# Designing a minibinder for Borrelia Vsp

The target is the Vsp protein of Borrelia.

Target sequence: MGRIVKGIIMGMMVVVMGCNSGGVSGEGTGGDGKVRKGDGSVIDLKVVGEKIKSAVEFAGKVKEVHVLVKSVDELAKAIGKKIKDSDQELDALDGKNGSLMAGVFQIILTVKGGLTKLETDSSSVTEKIKTKITDAKTKSVNFLKKLQEKNTDLGKEDVSNADAEKAIDYVKQKDGDKGAKELGELNKAVDELLVSSNKIVSDAIAELVVKPIT

Starting binder: DLEELLEEFDEFPEEYSDNPDFKGFREAYGPALKSLDELKKGGSDDIKEAVEELEEQFREAIEFYKDFLEENR

Computed backbone of the complex, before any changes:
């Protein structure tokens, strides 16, 4: 049983089928989880397993950052709101958004920390992926800086609903000049990073799928 | 075991089958499990042990994608 190498070395291990049992020479590789193809190439199942484990761990960390960034979308719904005393609902409280701004700022500080850690710990990812991590980190810094630059409007108890929207509601205020534009850019960068992490997982698994032409 | 993993994968909610983030995983996961099953049936004891250790990594991957898809509905 032979397999043909199809030049699928674009980030995947070459699949190796071992020699059949009727032709064993006694000096072949066959122990320790390696599979040898008729063309001499080898798959190491333990190596592929470690690649899958590493890919899932990386994607999990990216997912954590992604969830934090997306949580700001829910906090933006609380602009101009307070807790109602019943019905699991919010009530109106216009122009008191200062603590909400601080809460969002703290969430994105945590996001920046997570991206910084990914950046330093990502020695096993491609340079293309590492560039995406750095870009997302830069976007998080840009947002944090913008909120600080707008401290006159955002660093007080009585932040207006309009200013809060321009700061953190990138859905309603796509070009919001008090942070929402930068938050939208961060969202896009983290979305793209998550897609790339999912691809790393599927590519690691695909190393086991390389099949002969026939 | 691999039959359990394949069954769990095949029962994954069909409402997610067209999700672009899941499509790459779905295209690889099933065929990879079939390749591992062939190796396990035809392989030496060392190959069978390596495949059994790899099963946990496959389970972790499907759990990751389950959580991912549910949180991004």
């Amino acid at each position: 049983m032979g397999r043909i190498v199809k030049g699928i070395i674009m980030g995947m291990m070459v699949v190796v089928m071992g020699c059949n049992s009727g032709g064993v020479s006694g000096e072949g590789t066959g122990g320790d989880g390696k599979v040898r193809k008729g063309d001499g190439s080898v798959i190491d199942l333990k190596v592929v397993g470690e690649k899958i484990k590493s890919a899932v761990e990386f994607a999990g960390k990216v997912k954590e950052v992604h969830v934090l960034v997306k949580s700001v979308d829910e906090l933006a719904k609380a602009i101009g709101k307070k807790i109602k005393d019943s019905d699991q609902e919010l009530d109106a409280l216009d122009g008191k958004n200062g603590s909400l701004m601080a809460g969002v700022f703290q969430i994105i500080l945590t996001v920046k920390g997570g991206l910084t850690k990914l950046e330093t710990d990502s020695s096993s990812v491609t340079e293309k992926i590492k560039t995406k991590i750095t870009d997302a980190k830069t976007k998080s810094v840009n947002f944090l800086k913008k909120l600080q630059e707008k401290n006159t409007d955002l660093g007080k108890e009585d932040v207006s609903n309009a200013d809060a929207e321009k700061a953190i509601d990138y859905v309603k205020q796509k070009d919001g000049d008090k942070g929402a534009k930068e938050l939208g850019e961060l969202n896009k960068a983290v979305d793209e990073l998550l897609v790339s992490s999912n691809k790393i997982v599927s590519d690691a698994i695909a190393e086991l799928v390389v099949k002969p032409i026939t | 075991d691999l039959e359990e993993l394949l069954e769990e994968f095949d029962e994954f909610p069909e409402e997610y089958s067209d999700n672009p983030d899941f499509k790459g995983f779905r295209e690889a996961y099933g065929p990879a499990l079939k390749s591992l099953d062939e190796l396990k049936k035809g392989g030496s004891d060392d190959i069978k042990e390596a495949v059994e250790e790899l099963e946990e990594q496959f389970r972790e991957a499907i759990e990751f994608y389950k959580d991912f898809l549910e949180e991004n509905r």

All structures and binding outcomes here are computational predictions, and none has been measured.

## Binder helices 3 and 4

With the starting binder as the reference, what happens when it takes A32→K and L39→F in helix 3, plus F68→K and E71→L in helix 4?

Result: Predicted binding is reduced. In the reference, L39 rests against target V35 and L45, F68 against L194 and E71 against K63, while A32 grazes I205, L208 and V209. The variant has no reliable pose, but placing two lysines beside nonpolar groups may be costly.

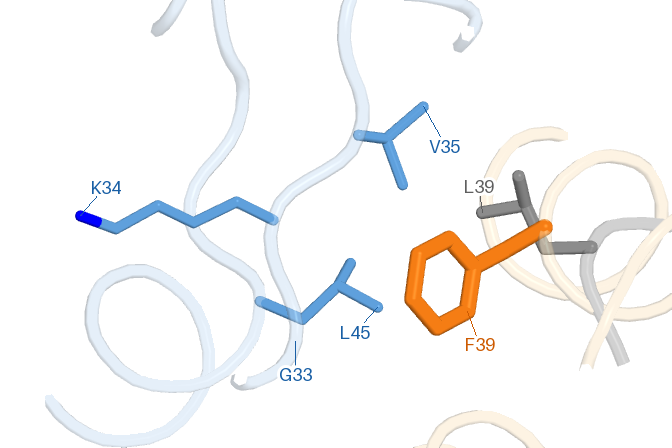
Binder L39→F near target V35 and L45, with the old side chain gray, the new one orange and target residues blue. These views use one predicted model apiece and draw its polar contacts as dashes; the text goes by what most predictions agree on, which may be fewer bonds.

How does the reference respond to D21→V, G24→A and D67→N?

Result: These mutations are expected to reduce affinity. The original residues only brush the target: D21 at V195 and N198, G24 at S202, and D67 at K63. Such light contacts do not explain the loss, and the variant's placement is uncertain.

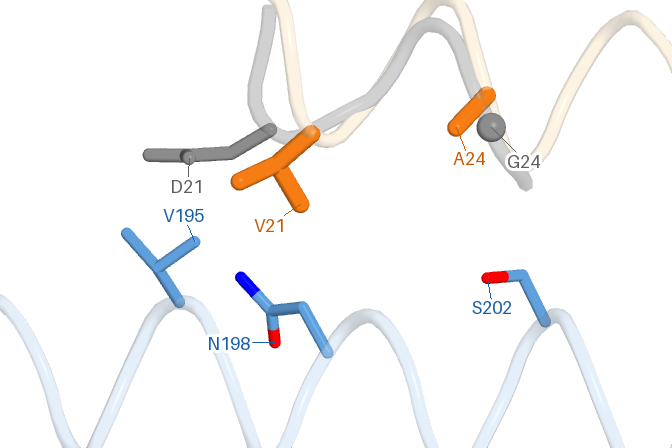
Binder D21→V and G24→A with target V195, N198 and S202.

What follows from L36→F, L54→F and F64→S?

Result: Predicted binding is reduced, with no dependable pose. Both leucines contact target L208, and L54 also meets L45, so larger rings might crowd this patch. Serine is probably too small to replace F64 against target A59, G60 and N198.

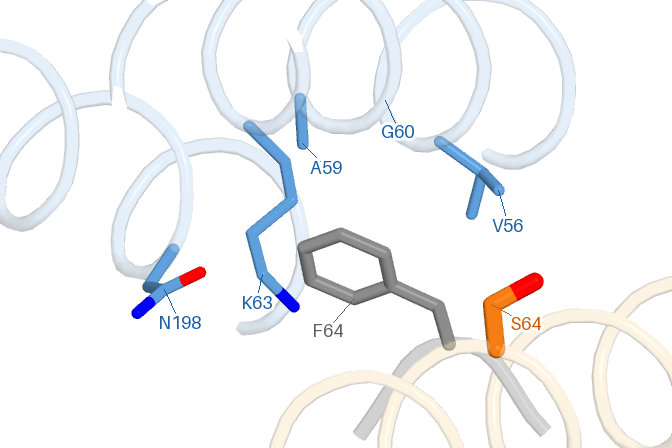
Binder F64→S with target A59, G60 and N198.

What about A28→G, L36→Y, A50→P and E71→T?

Result: The set is expected to reduce affinity. The original residues lie against target A206, L208, L45 and K63, respectively, and the new contacts cannot be established. Glycine and proline both tend to destabilize helices, which may matter here.

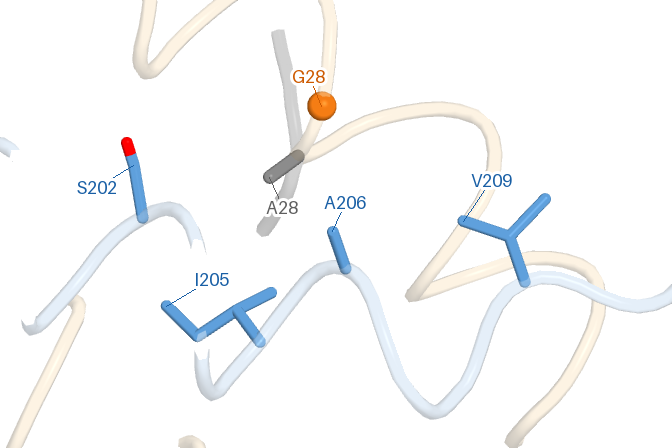
Binder A28→G with target S202, I205, A206 and V209.

How does helix 3 take F25→I, P31→D and A32→V?

Result: Predicted binding is reduced, and the complex is poorly defined. In the reference, F25 leans on target I205 and P31 on V209, with A32 skimming both. Aspartate may be a poor partner for that nonpolar surface.

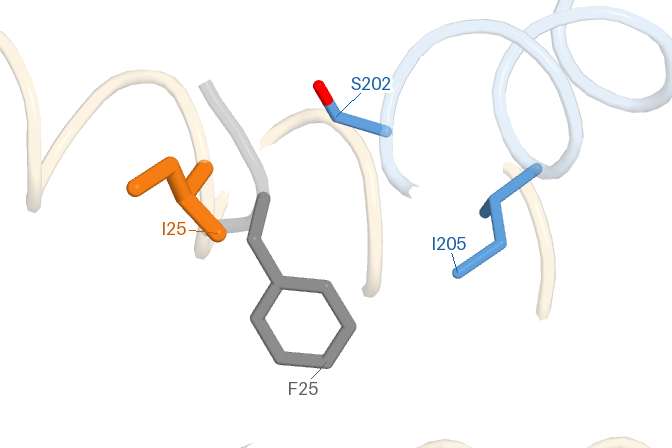
Binder F25→I with target S202 and I205.

## Helix 4 near target L194 and N198

What is the effect of D46→P, F64→A and F68→I?

Result: Predicted binding is probably reduced. Binder D46 originally meets target G31, while the two phenylalanines cover A59, G60, N198 and L194. No convincing pose emerges, perhaps because removing both rings leaves too little contact.

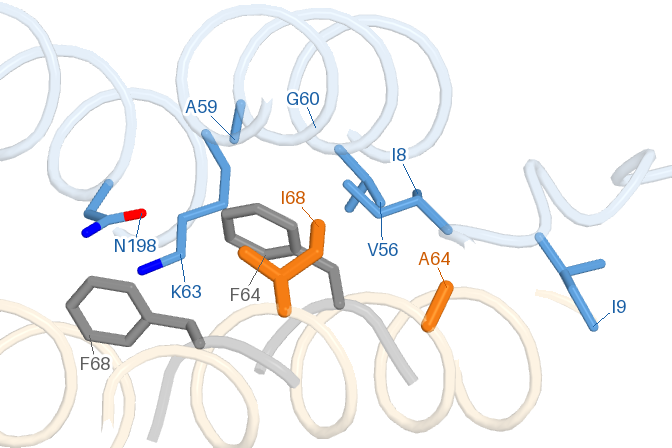
Binder F68→I and F64→A with target A59, G60, K63 and N198.

And if the mutations are E60→A, Y65→Q and F68→L?

Result: Predicted binding is greatly improved, and this design becomes the reference. Binder L68 keeps the contact with target L194 and adds N198. Q65 only grazes N198, giving up the tyrosine's hydrogen bond and its contact with V201, while position 60 still just brushes V56.

The binder shifts, so that its D21 forms a backbone hydrogen bond with target N198 and its Y29 meets I205. Smaller side chains may let the helices settle better, though no single mutation can take the credit.

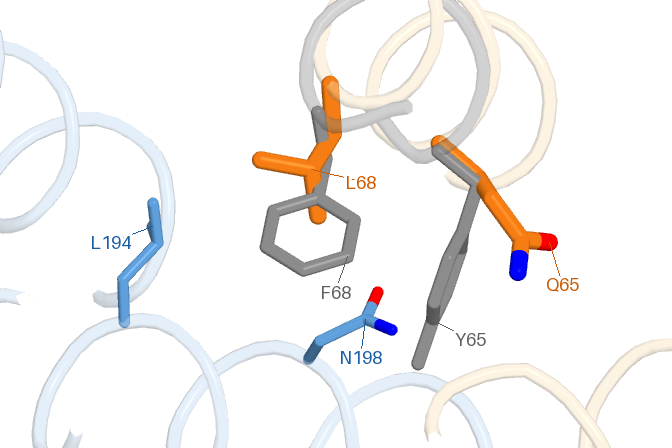
Binder F68→L and Y65→Q with target L194 and N198.

## The middle of helix 4

What do I47→H, A50→E, Q57→Y and A61→Y do to this reference?

Result: They are expected to enhance affinity greatly, and all four carry forward into a new reference. Binder H47 contacts target V35 and L45, where isoleucine met G33. Binder E50 stays against L45 and gains a salt bridge to target K53, despite lying near the target's own E50.

Where glutamine touched target I52 and K53, binder Y57 spans G18, K53 and V56 and hydrogen-bonds to target E57. Binder Y61 extends alanine's I205 contact to V201 and hydrogen-bonds to N198, including its backbone. Tyrosine plausibly suits these mixed surfaces because it offers both a broad ring and a hydroxyl.

The pose shifts again: binder A28 and A32 pack against target I205, and S35 hydrogen-bonds to K37, although L39 and L54 leave target L45.

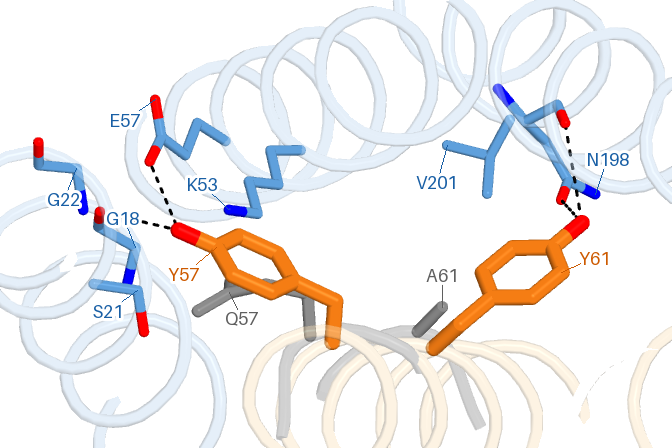
Binder Q57→Y and A61→Y with target G18, K53, E57, N198 and V201.

What happens with E53→I, E56→D, Y57→D and Y61→R?

Result: Predicted binding is sharply reduced. Binder position 53 loses its salt bridge to target K53, and position 56 loses M17. In a different pose, D57 scarcely reaches target I205, while R61 lies along I205, A206, L208 and V210. Its hydrogen bond to the L208 backbone apparently cannot offset the lost contacts.

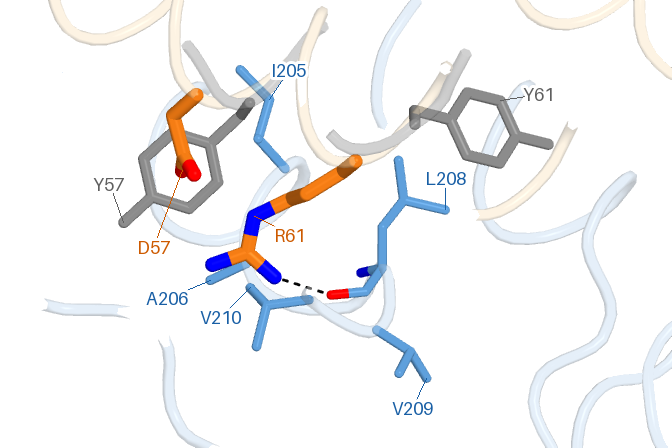
Binder Y61→R and Y57→D with target I205, A206, L208 and V210.

How do Y29→V, E63→Q, F64→Y and D67→A fare?

Result: A large reduction in affinity is expected. Binder V29 still meets target I205, but positions 63 and 67 lose their faint contacts. Y64 turns to target I9, M10 and M13, leaving phenylalanine's site among A59, K63, L194 and N198. That site may not accommodate a hydroxyl. As the binder shifts, its S35 also loses target K37 and L208.

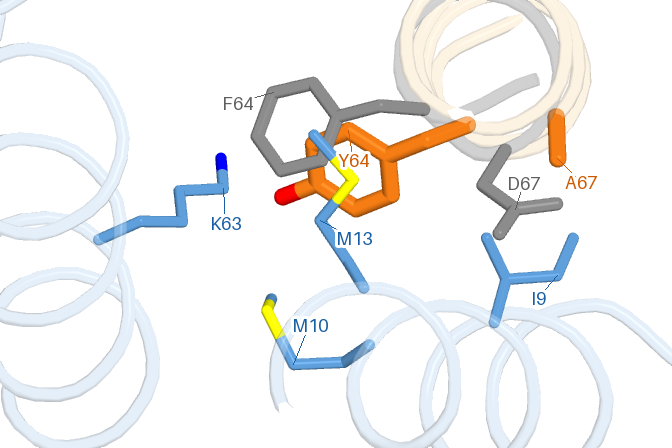
Binder F64→Y and D67→A with target I9, M10, M13 and K63.

What comes of D46→S, E53→D, Y61→F and E70→D?

Result: Predicted binding is greatly reduced. Binder F61 still packs against target V201 and I205 but has no hydroxyl to bond with N198. S46 loses target T29 and G30, and the two aspartates lose salt bridges to target K53 and R3, probably because they are shorter. Even chemically conservative swaps can remove several polar links.

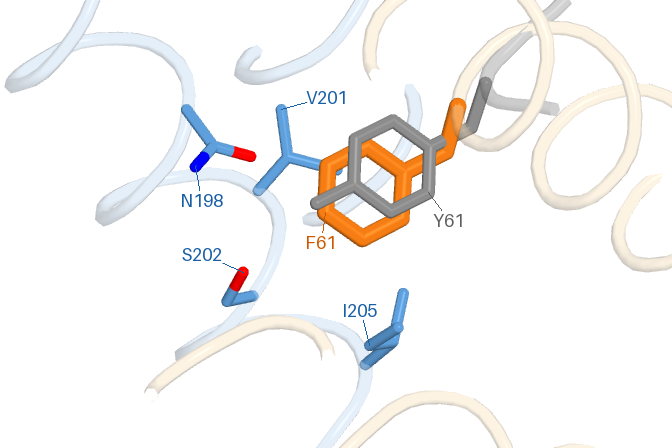
Binder Y61→F with target N198, V201, S202 and I205.

What if the reference takes F25→L, Y57→D and R73→E?

Result: This is expected to reduce affinity substantially, and no reliable pose remains. Binder F25 only skims target S202 in the reference, and R73 has no lasting contact. Y57→D is the likeliest cause, since it removes a ring and may place an acid near target E57.

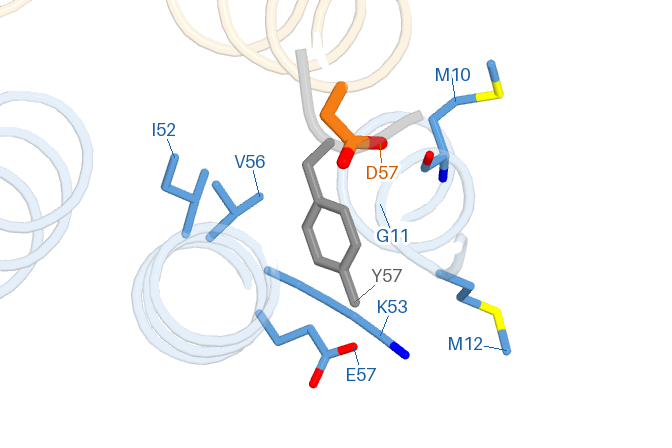
Binder Y57→D with target K53, V56 and E57.

## Contacts around target I205, L45 and K53

How does the binder respond to A28→L, E38→K, E50→D and L54→K?

Result: Predicted binding is strongly reduced, with the placement unresolved. In the reference, A28 sits against target I205 and A206, E38 grazes K37, E50 pairs with K53, and L54 lies on G49, I52 and K53. The new lysines could be repelled by target K37 and K53.

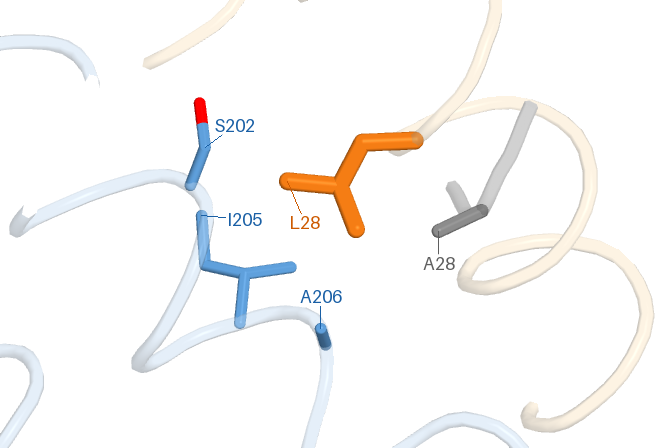
Binder A28→L with target S202, I205 and A206.

What about A28→L together with D46→E and R73→Q?

Result: Expected affinity is much reduced. Binder L28 adds target S202 to alanine's contacts, but nearby A32 loses I205 and L208, and D21 loses its bond to N198. The larger side chain may prop helix 3 away. E46 also loses aspartate's hydrogen bond to the target G30 backbone, while position 73 remains without steady contact.

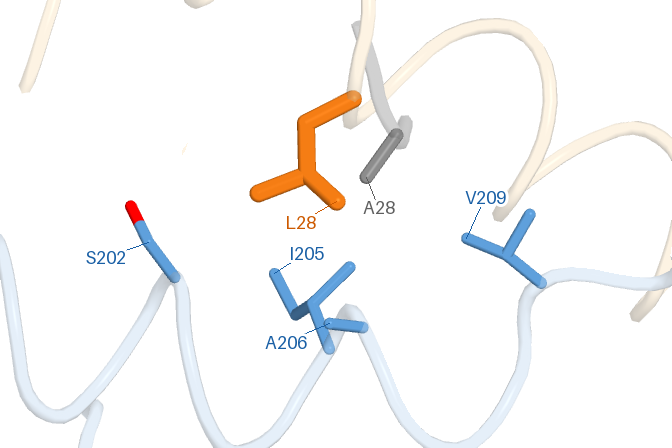
Binder A28→L with target S202, I205, A206 and V209.

What is the effect of E50→L, E63→H and E70→R?

Result: Predicted binding is greatly reduced, and the pose is uncertain. Leucine would avoid the nearby target E50 but cannot form a salt bridge with K53. Arginine replaces the binder's partner for target R3 with a like charge. Binder E63 had only brushed target M10.

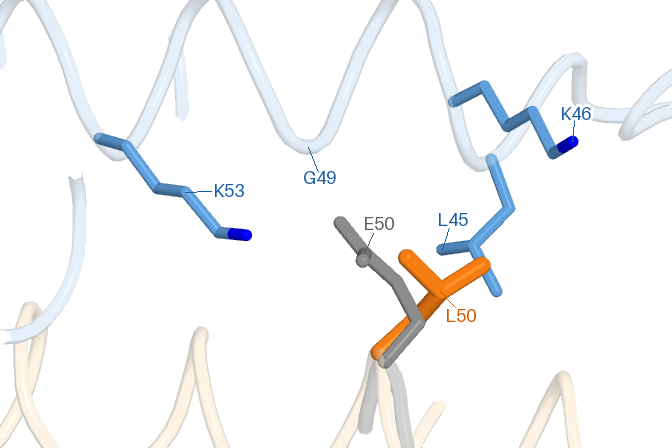
Binder E50→L with target L45, K46 and K53.

How do E50→D, Y57→I, E63→M and E71→D work out?

Result: They are expected to reduce affinity considerably. Binder D50 pairs with target K46 instead of K53, D71 keeps the K63 salt bridge, and M63 reaches I8. I57 contacts only target I52, losing tyrosine's broad coverage and hydrogen bond, so nonpolar character alone seems insufficient. In the shifted pose, binder F64 also leaves target L194 and N198.

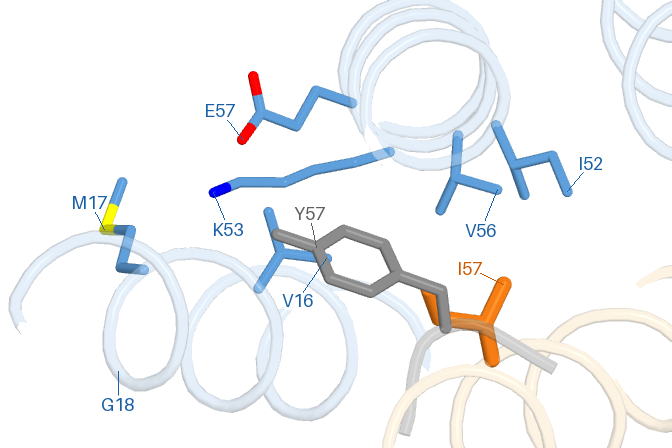
Binder Y57→I with target G18, I52, K53, V56 and E57.

What happens with L39→P, L54→Y and E56→K?

Result: Predicted binding is heavily reduced, with no trustworthy pose. The original residues contact target V35, the G49, I52 and K53 patch, and M17, respectively. Proline may disrupt helix 3, and tyrosine may be too bulky at position 54.

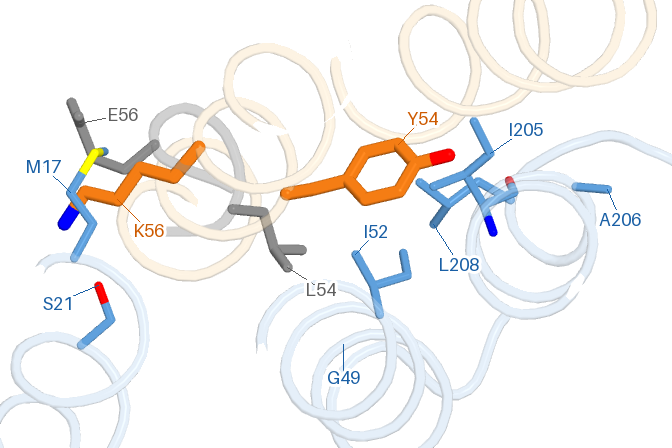
Binder L54→Y and E56→K with target M17, G49 and I52.

## The whole interface

The best design combines E60→A, Y65→Q and F68→L with I47→H, A50→E, Q57→Y and A61→Y. Its predicted binding is far better than the starting binder's, and its interface is confidently modelled.

Final sequence: DLEELLEEFDEFPEEYSDNPDFKGFREAYGPALKSLDELKKGGSDDHKEEVEELEEYFRAYIEFQKDLLEENR

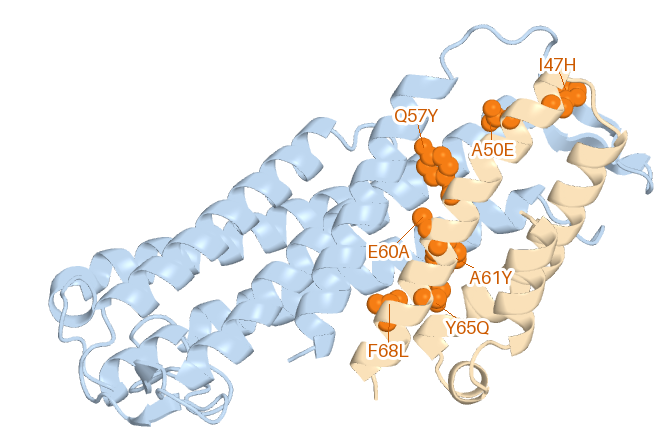
The final complex, with the target pale blue, the binder pale orange and side chains that differ from the start as orange spheres.

Because mutations came in groups, each position's preference is an inference. The predictions favor tyrosines at binder positions 57 and 61, packing on target K53, V56, V201 and I205 while hydrogen-bonding to E57 and N198. Around them, they favor binder H47 against target V35 and L45, L54 and F58 against I52, F64 and L68 against L194, and Q65 bonding to N198. Small alanines at binder positions 28 and 32 appear to keep helix 3 close to target I205.

Acidic residues complete the modelled interface: binder E50 and E53 pair with target K53, E70 with R3 and E71 with K63, while D46 bonds to the G30 backbone. The predictions disfavor designs that replace either central tyrosine, shorten or reverse the charges facing target K53 and R3, enlarge binder positions 28 or 54, or introduce proline into the contacting helices.